User: A leucine sits at the very end of the target chain, beside the minibinder's first helix. The target is the middle component of a three-component ABC system from Aeromonas, or possibly one domain of it.

Target sequence: MNISNYNNLGIYSLAISAVLEHKKEMTIAETLLVAPLITHNELLNHLARKTTNIYSADDLLLSKTSFFSNFSYRFSDSLVTSLNAIQFLQDMNYISYKEGKLKISELTPYHSDMGKRAKKIYQASKNIAAFLTTPTEYLYLNLRVEL

Starting binder: SFTFEEKLEKVIFEALFKGVVMQYIDDPEGEEYIRRGYERMKASVRYHLGDEGLKEVEDELKRIYEDGVEEWRRRNQ

The predicted pose of the binder on its target:
């Protein structure tokens, strides 16, 4: 239980910082979508491919509909740990929160022993950042995240 | 009509309190720390979202609290 939660904290923190490296700034609402995007293995594998280029969220949502079928559950399941990851990143001065936006303060050093999951997340981070450029309320509506 | 941001803040406050419950769920004094957390969370919601905002979340906060105390008792008795 606690070990599982600890591992998720590290992975979510790395994912958030990796996406911020590409997107430069994110609202809390955008940031909370990162964990549910990376916790579905087939979706993560797809986003990590060099040949995958996300130009709009619509293309992904329509072409990979099954990868999003339980997205709302993944959002709810990841929410507490995502908030803890944001707090952790702020406490470590890796990110800052200013005027409603998260921004990179210092880059997290890459460690080669982070494992295959972390590597795949780094590989996917550019495409996740591109996906998140779609307007936030539109994303929540189409991902069926009911607030 | 609540804005998108207000709806998101509600969900965030509920999740933060779930986190407080889990923080103390195995603590020998956990029932009391969970209760204090509940009162602090209600105060924080009132501060940030006003009395109207508190009314919106208080049923769910109460459910989280009661479920948390029940689970604490199951684990620590």
């Amino acid at each position: 239980m606690n070990i599982s939660n600890y591992n998720n904290l590290g992975i979510y923190s790395l994912a958030i910082s990796a996406v911020l490296e590409h997107k430069k700034e994110m609202t809390i609402a955008e940031t909370l979508l990162v964990a549910p995007l990376i916790t579905h293995n087939e979706l993560l594998n797809h986003l990590a491919r060099k040949t995958t280029n996300i130009y709009s969220a619509d293309d992904l949502l329509l072409s990979k509909t099954s990868f999003f079928s339980n997205f709302s559950y993944r959002f709810s399941d990841s929410l507490v740990t995502s908030l803890n990851a944001i707090q952790f990143l702020q406490d470590m001065n890796y990110i800052s929160y200013k005027e409603g936006k998260l921004k990179i303060s210092e880059l997290t050093p890459y460690h080669s022993d982070m494992g295959k999951r972390a590597k795949k997340i780094y590989q996917a981070s550019k495409n996740i950042a591109a996906f998140l450029t779609t307007p936030t309320e539109y994303l929540y509506l189409n991902l069926r995240v009911e607030l | 009509s609540f804005t998108f941001e207000e709806k998101l803040e509600k969900v965030i406050f509920e999740a933060l309190f779930k986190g407080v419950v889990m923080q103390y769920i195995d603590d020998p004094e956990g029932e009391e720390y969970i209760r204090r957390g509940y009162e602090r969370m209600k105060a924080s919601v009132r501060y940030h979202l006003g009395d109207e905002g508190l009314k919106e979340v208080e049923d769910e906060l109460k459910r989280i609290y009661e479920d948390g105390v029940e689970e604490w008792r199951r684990r620590n008795q």

How should I read the comparisons?

Model: That leucine is the target's L147. Each candidate makes one replacement in the binder's first helix and is compared with the baseline, the best design so far. All structures and shifts in binding are computed, and none is confirmed by measurement.

User: The binder's F4 rests against target residues A29, T136, E137, Y140 and L147. In what direction, if any, would F4I move binding?

Model: Sharply downward, by prediction. The candidate has no reliable bound arrangement, so its contacts are unknown. Isoleucine is hydrophobic too, but probably cannot cover the same surface as a flat aromatic ring.

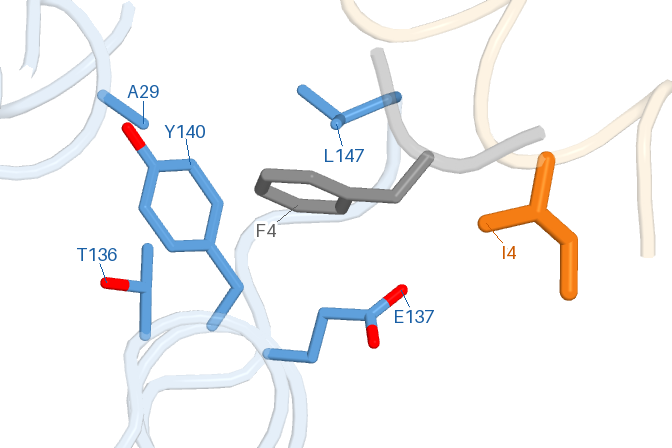
F4I is overlaid on the baseline pose, with the old side chain gray, the new one orange, and target residues A29, T136, E137, Y140 and L147 blue. Throughout, dashed lines are the polar contacts of just the one model drawn; the discussion ignores those that don't recur across predictions.

User: The binder's L8 touches the target's A29 and L147. Is L8F a gain-of-affinity replacement?

Model: No, predicted affinity falls steeply. The binder's placement becomes uncertain, perhaps because the rigid ring is too bulky for a space that suits leucine.

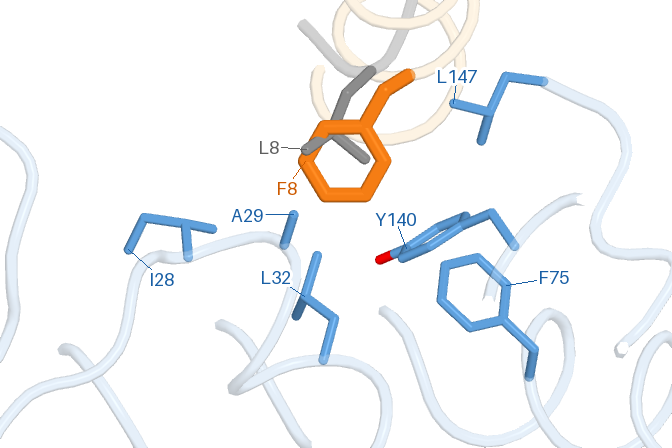
L8F is overlaid on the baseline pose near target residues I28, A29, L32, F75, Y140 and L147.

User: Would L8G, at that same leucine, likely compromise the binder's hold?

Model: Yes, the hold is expected to weaken. No dependable pose emerges. Glycine removes the side chain that meets the target's A29 and L147, and it may also loosen the helix.

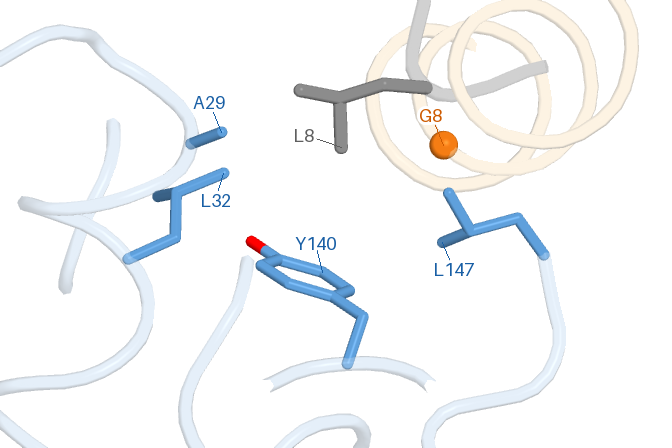
L8G is overlaid on the baseline pose near target residues A29, L32, Y140 and L147.

User: The binder's K7 lies against the target's L147. Is binding enhanced by K7F?

Model: No, predicted binding is greatly diminished, and the new contacts cannot be read with confidence. Lysine can lay its carbon stem against a leucine while keeping its charge in water, which phenylalanine presumably cannot imitate.

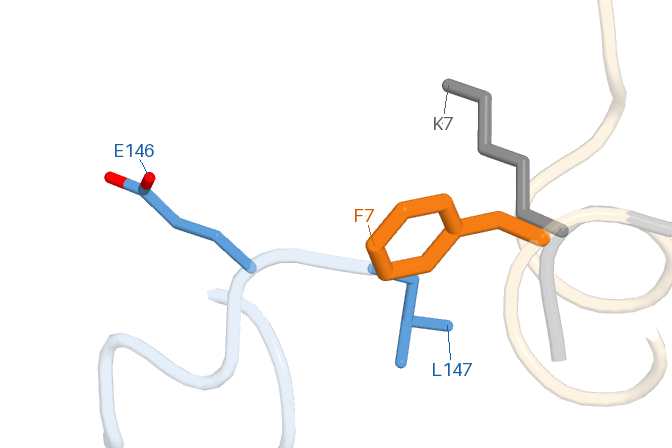
K7F is overlaid on the baseline pose beside target residues E146 and L147.

User: The binder's V11 also meets the target's L147. Give a verdict on V11L: tighter, looser, or the same?

Model: Looser, as modelled. The pose is uncertain, but the longer side chain may crowd a spot where valine fits closely.

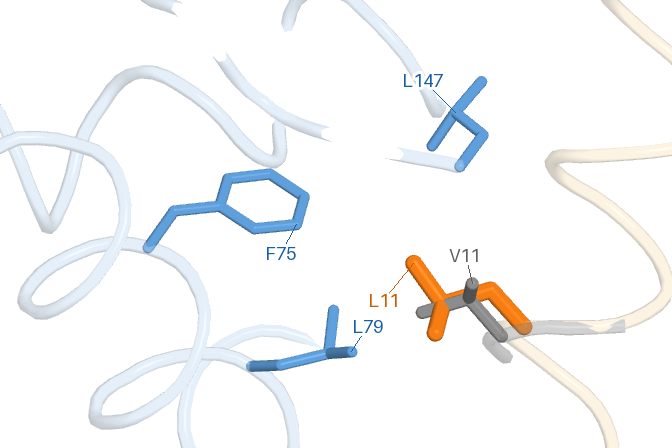
V11L is shown with target residues F75, L79 and L147.

User: The binder's E14 has no consistent contact with the target. Which way, if any, would E14K move binding?

Model: Upward, by prediction, so this candidate becomes the baseline. K14 makes no lasting contact either, leaving the gain unexplained by contacts. Reversing the charge might improve longer-range electrostatics.

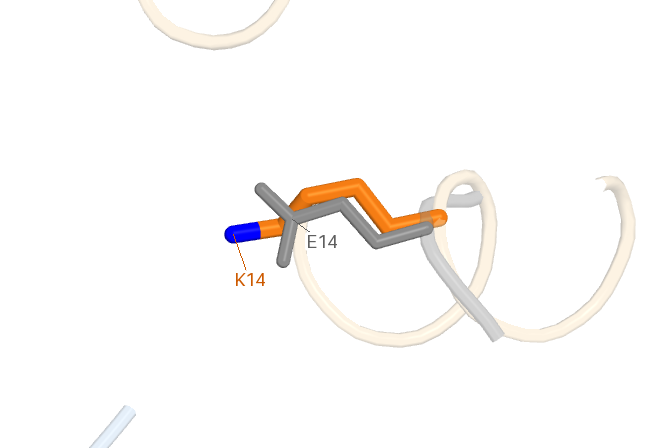
E14K is shown with no target residue near enough to draw.

User: Back at the binder's K7, next to the target's L147, does K7V gain affinity?

Model: No, computed affinity drops a long way, and the binder has no trustworthy placement. Since both a large and a small hydrophobic residue fare badly here, lysine's flexible reach or its charge probably matters.

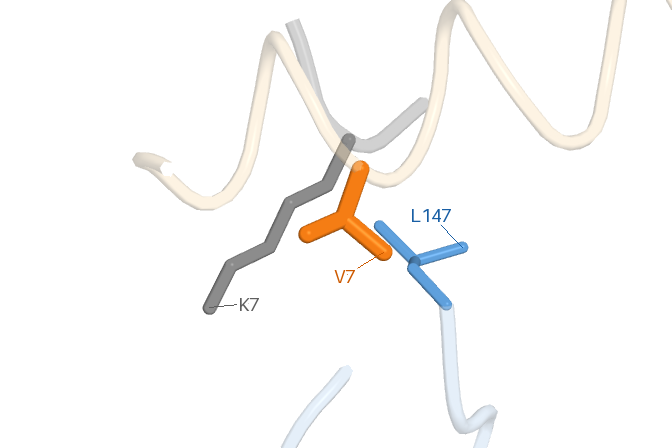
K7V is overlaid on the baseline pose beside the target's L147.

User: The binder's M22 has no regular partner on the target. Would M22K compromise the hold?

Model: Yes, severely, according to the prediction. No clear bound arrangement remains, and the contacts do not explain why. Methionine may support the binder's own hydrophobic packing, where a charge would be costly.

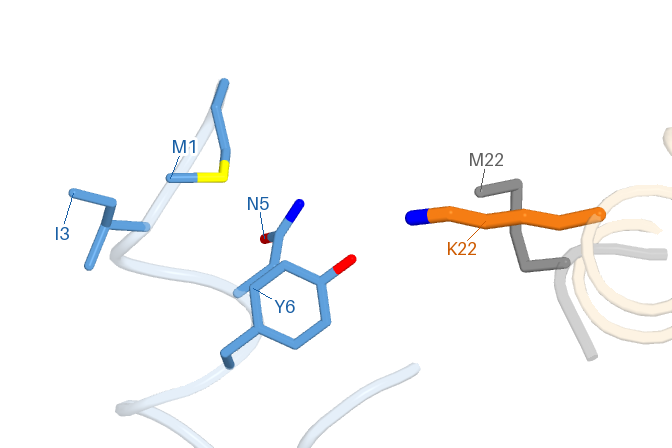
M22K is shown with target residues M1, I3, N5 and Y6.

User: Does F4N enhance binding? It replaces the binder's ring lying against the target's A29, T136, E137, Y140 and L147.

Model: No, modelled binding is much diminished, with no reliable pose. Small, polar asparagine probably leaves that surface poorly covered. Together with F4I, this suggests a need for both size and aromatic shape.

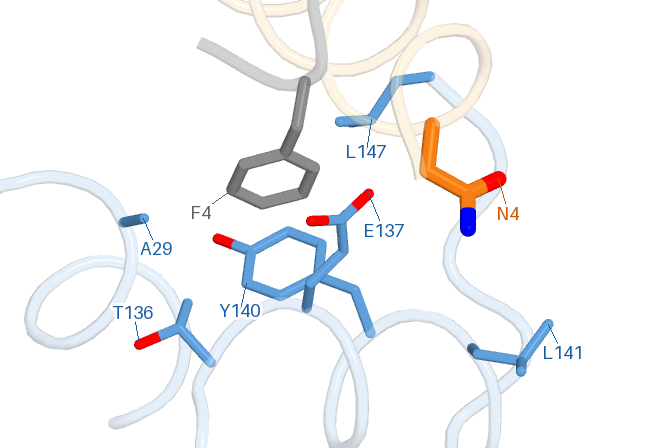
F4N is overlaid on the baseline pose among target residues A29, T136, E137, Y140, L141 and L147.

User: The binder's I12 nestles against the target's L32 and L83. Is I12L tighter, looser, or the same?

Model: Looser, in the prediction. L12 keeps the contact with the target's L83 but loses L32. The two side chains are the same size, so isoleucine's branching near the backbone seems to be what lets it meet both leucines.

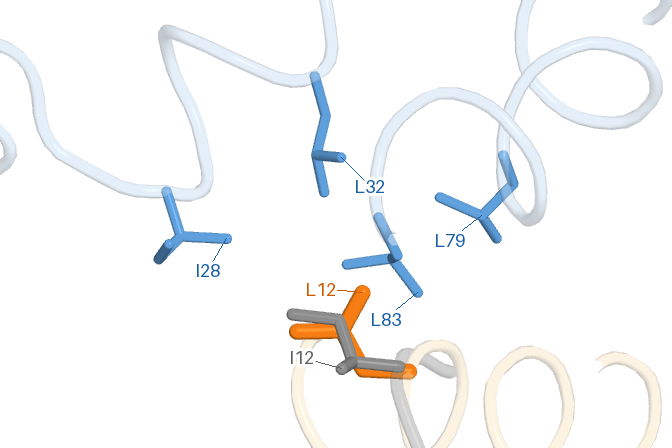
I12L is shown with target residues I28, L32, L79 and L83.

User: The binder's L16 sits against the target's L83. In what direction, if any, would L16R shift binding?

Model: Upward, as computed, and R16 joins K14 in the baseline. Arginine only grazes the target's L83, so closer packing does not account for the gain. The position may be exposed enough to favor a long, charged side chain.

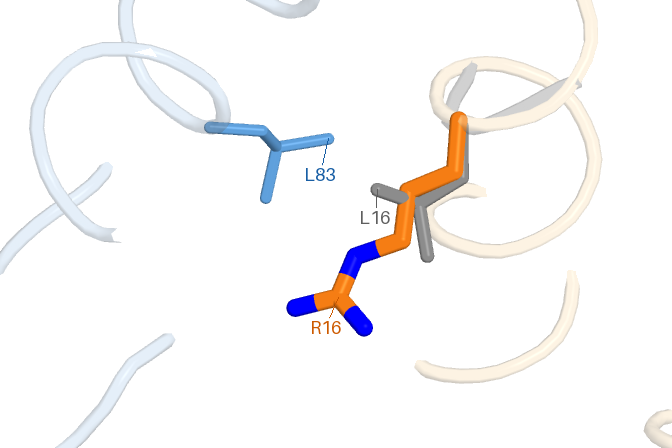
L16R is shown beside the target's L83.

User: Is L8S a gain-of-affinity replacement for the binder leucine that touches the target's A29 and L147?

Model: No, it greatly reduces predicted affinity and leaves the pose in doubt. Serine is probably too small and polar for these neighbors. With phenylalanine and glycine also losing, a medium-sized hydrophobic side chain appears to fit best.

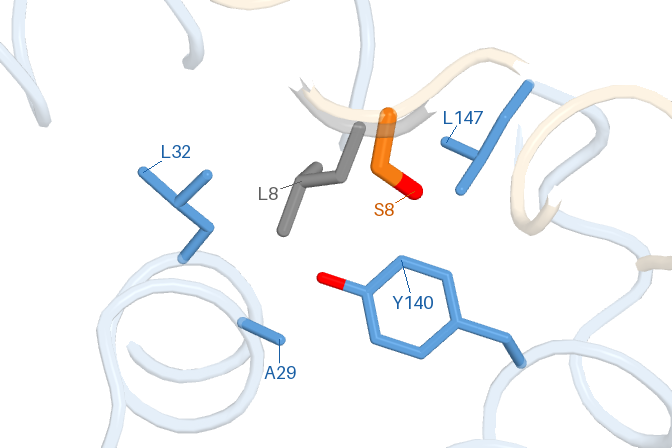
L8S is overlaid on the baseline pose near target residues A29, L32, Y140 and L147.

User: The binder's A15 contacts the target's L79. Would A15F likely compromise the hold?

Model: Yes, the expected hold is far weaker. The candidate cannot be placed reliably. Alanine's methyl group probably allows a close approach to the target that a large ring would block.

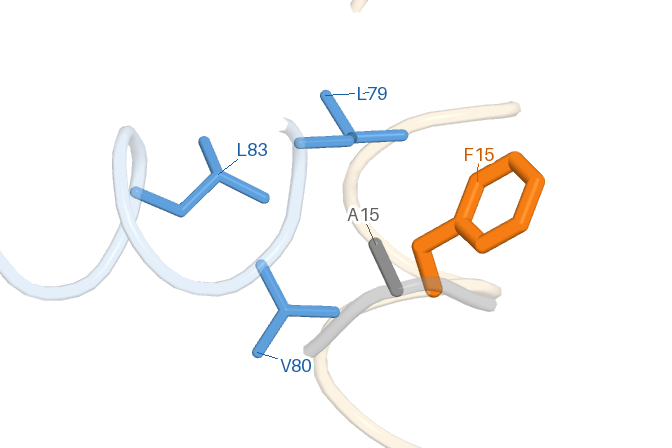
A15F is shown with target residues L79, V80 and L83.

User: Is binding enhanced by I12P, where the binder's isoleucine meets the target's L32 and L83?

Model: No, it is predicted to diminish sharply, and no convincing pose appears. Proline lacks the backbone hydrogen that a helix uses for hydrogen bonding, so it likely distorts the helix while also giving up isoleucine's packing.

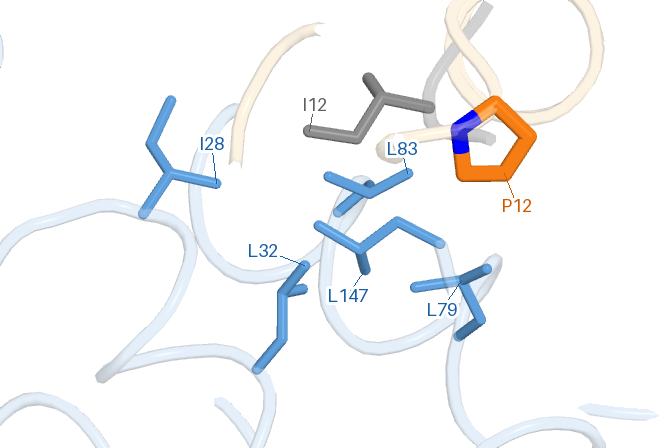
I12P is shown with target residues I28, L32, L79, L83 and L147.

User: The binder's R16 just brushes the target's L83. What is the verdict on R16V: tighter, looser, or the same?

Model: Looser, by prediction, so R16 stays. Valine makes similarly faint contact with the target's L83, so contacts do not explain the difference. Arginine outperforms both leucine and valine, which is consistent with a preference for charge or polarity here.

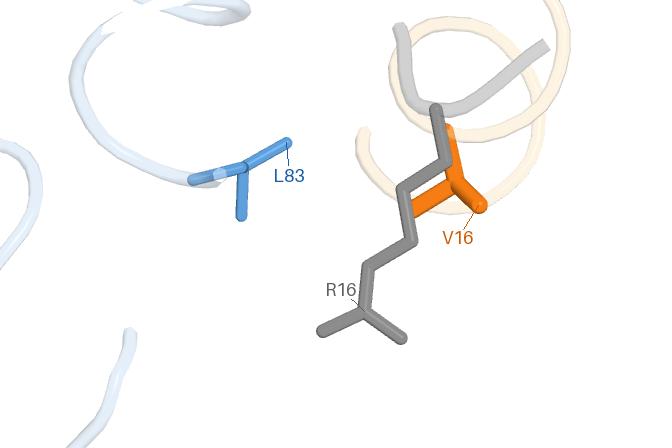
R16V is shown beside the target's L83.

User: The binder's K10 makes no persistent contact with the target. Which way, if any, would K10L move binding?

Model: Upward, as modelled, and L10 enters the baseline. It has no regular target partner either, so the cause is unclear. Leucine may steady the helix by easing repulsion with the binder's K7 and K14, each about a turn away.

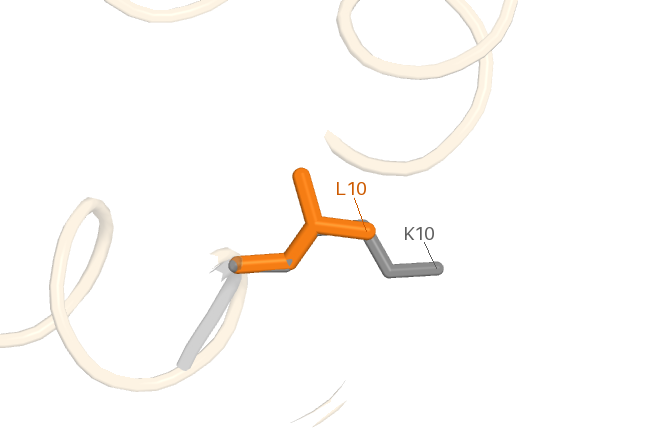
K10L is shown with no target residue near enough to draw.

User: Which candidate is best overall?

Model: The one carrying K10L, E14K and L16R. It is predicted to bind far better than the start, and its interface is modelled with confidence.

Final binder: SFTFEEKLELVIFKARFKGVVMQYIDDPEGEEYIRRGYERMKASVRYHLGDEGLKEVEDELKRIYEDGVEEWRRRNQ

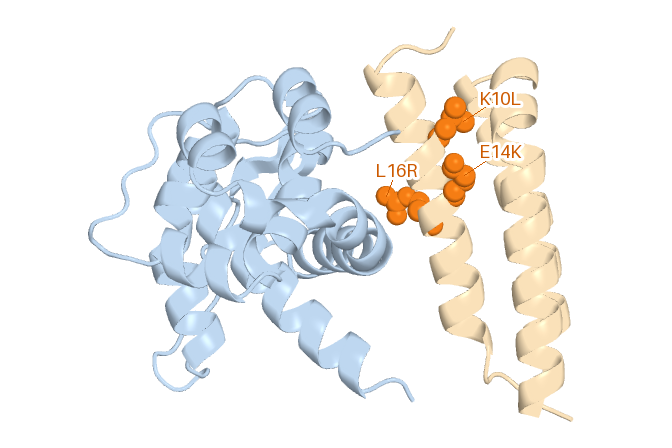
The whole final complex shows the target in pale blue and the binder in pale orange, with the side chains from K10L, E14K and L16R as orange spheres.

User: What does this target want from a binder?

Model: The predictions favor a helix with a closely fitted, mostly hydrophobic face. At binder position 4 they favor an aromatic ring, lying against the target's A29, T136, E137, Y140 and L147. The binder's long, flexible K7, medium-sized L8 and compact V11 gather around that same terminal leucine, with L8 also reaching the target's A29. Further along, the binder's branched I12 spans the target's L32 and L83, and its small A15 sits against the target's L79.

The predicted gains lie at the edge of that face or off it, with leucine at binder position 10 and positive charges at 14 and 16. The predictions argue against extra bulk at 8, 11 or 15, smaller or polar side chains at 4 or 8, and hydrophobic replacements at 7 or 16. They also disfavor altered branching or proline at 12, and lysine in place of the binder's M22, even though that methionine has no consistent contact with the target.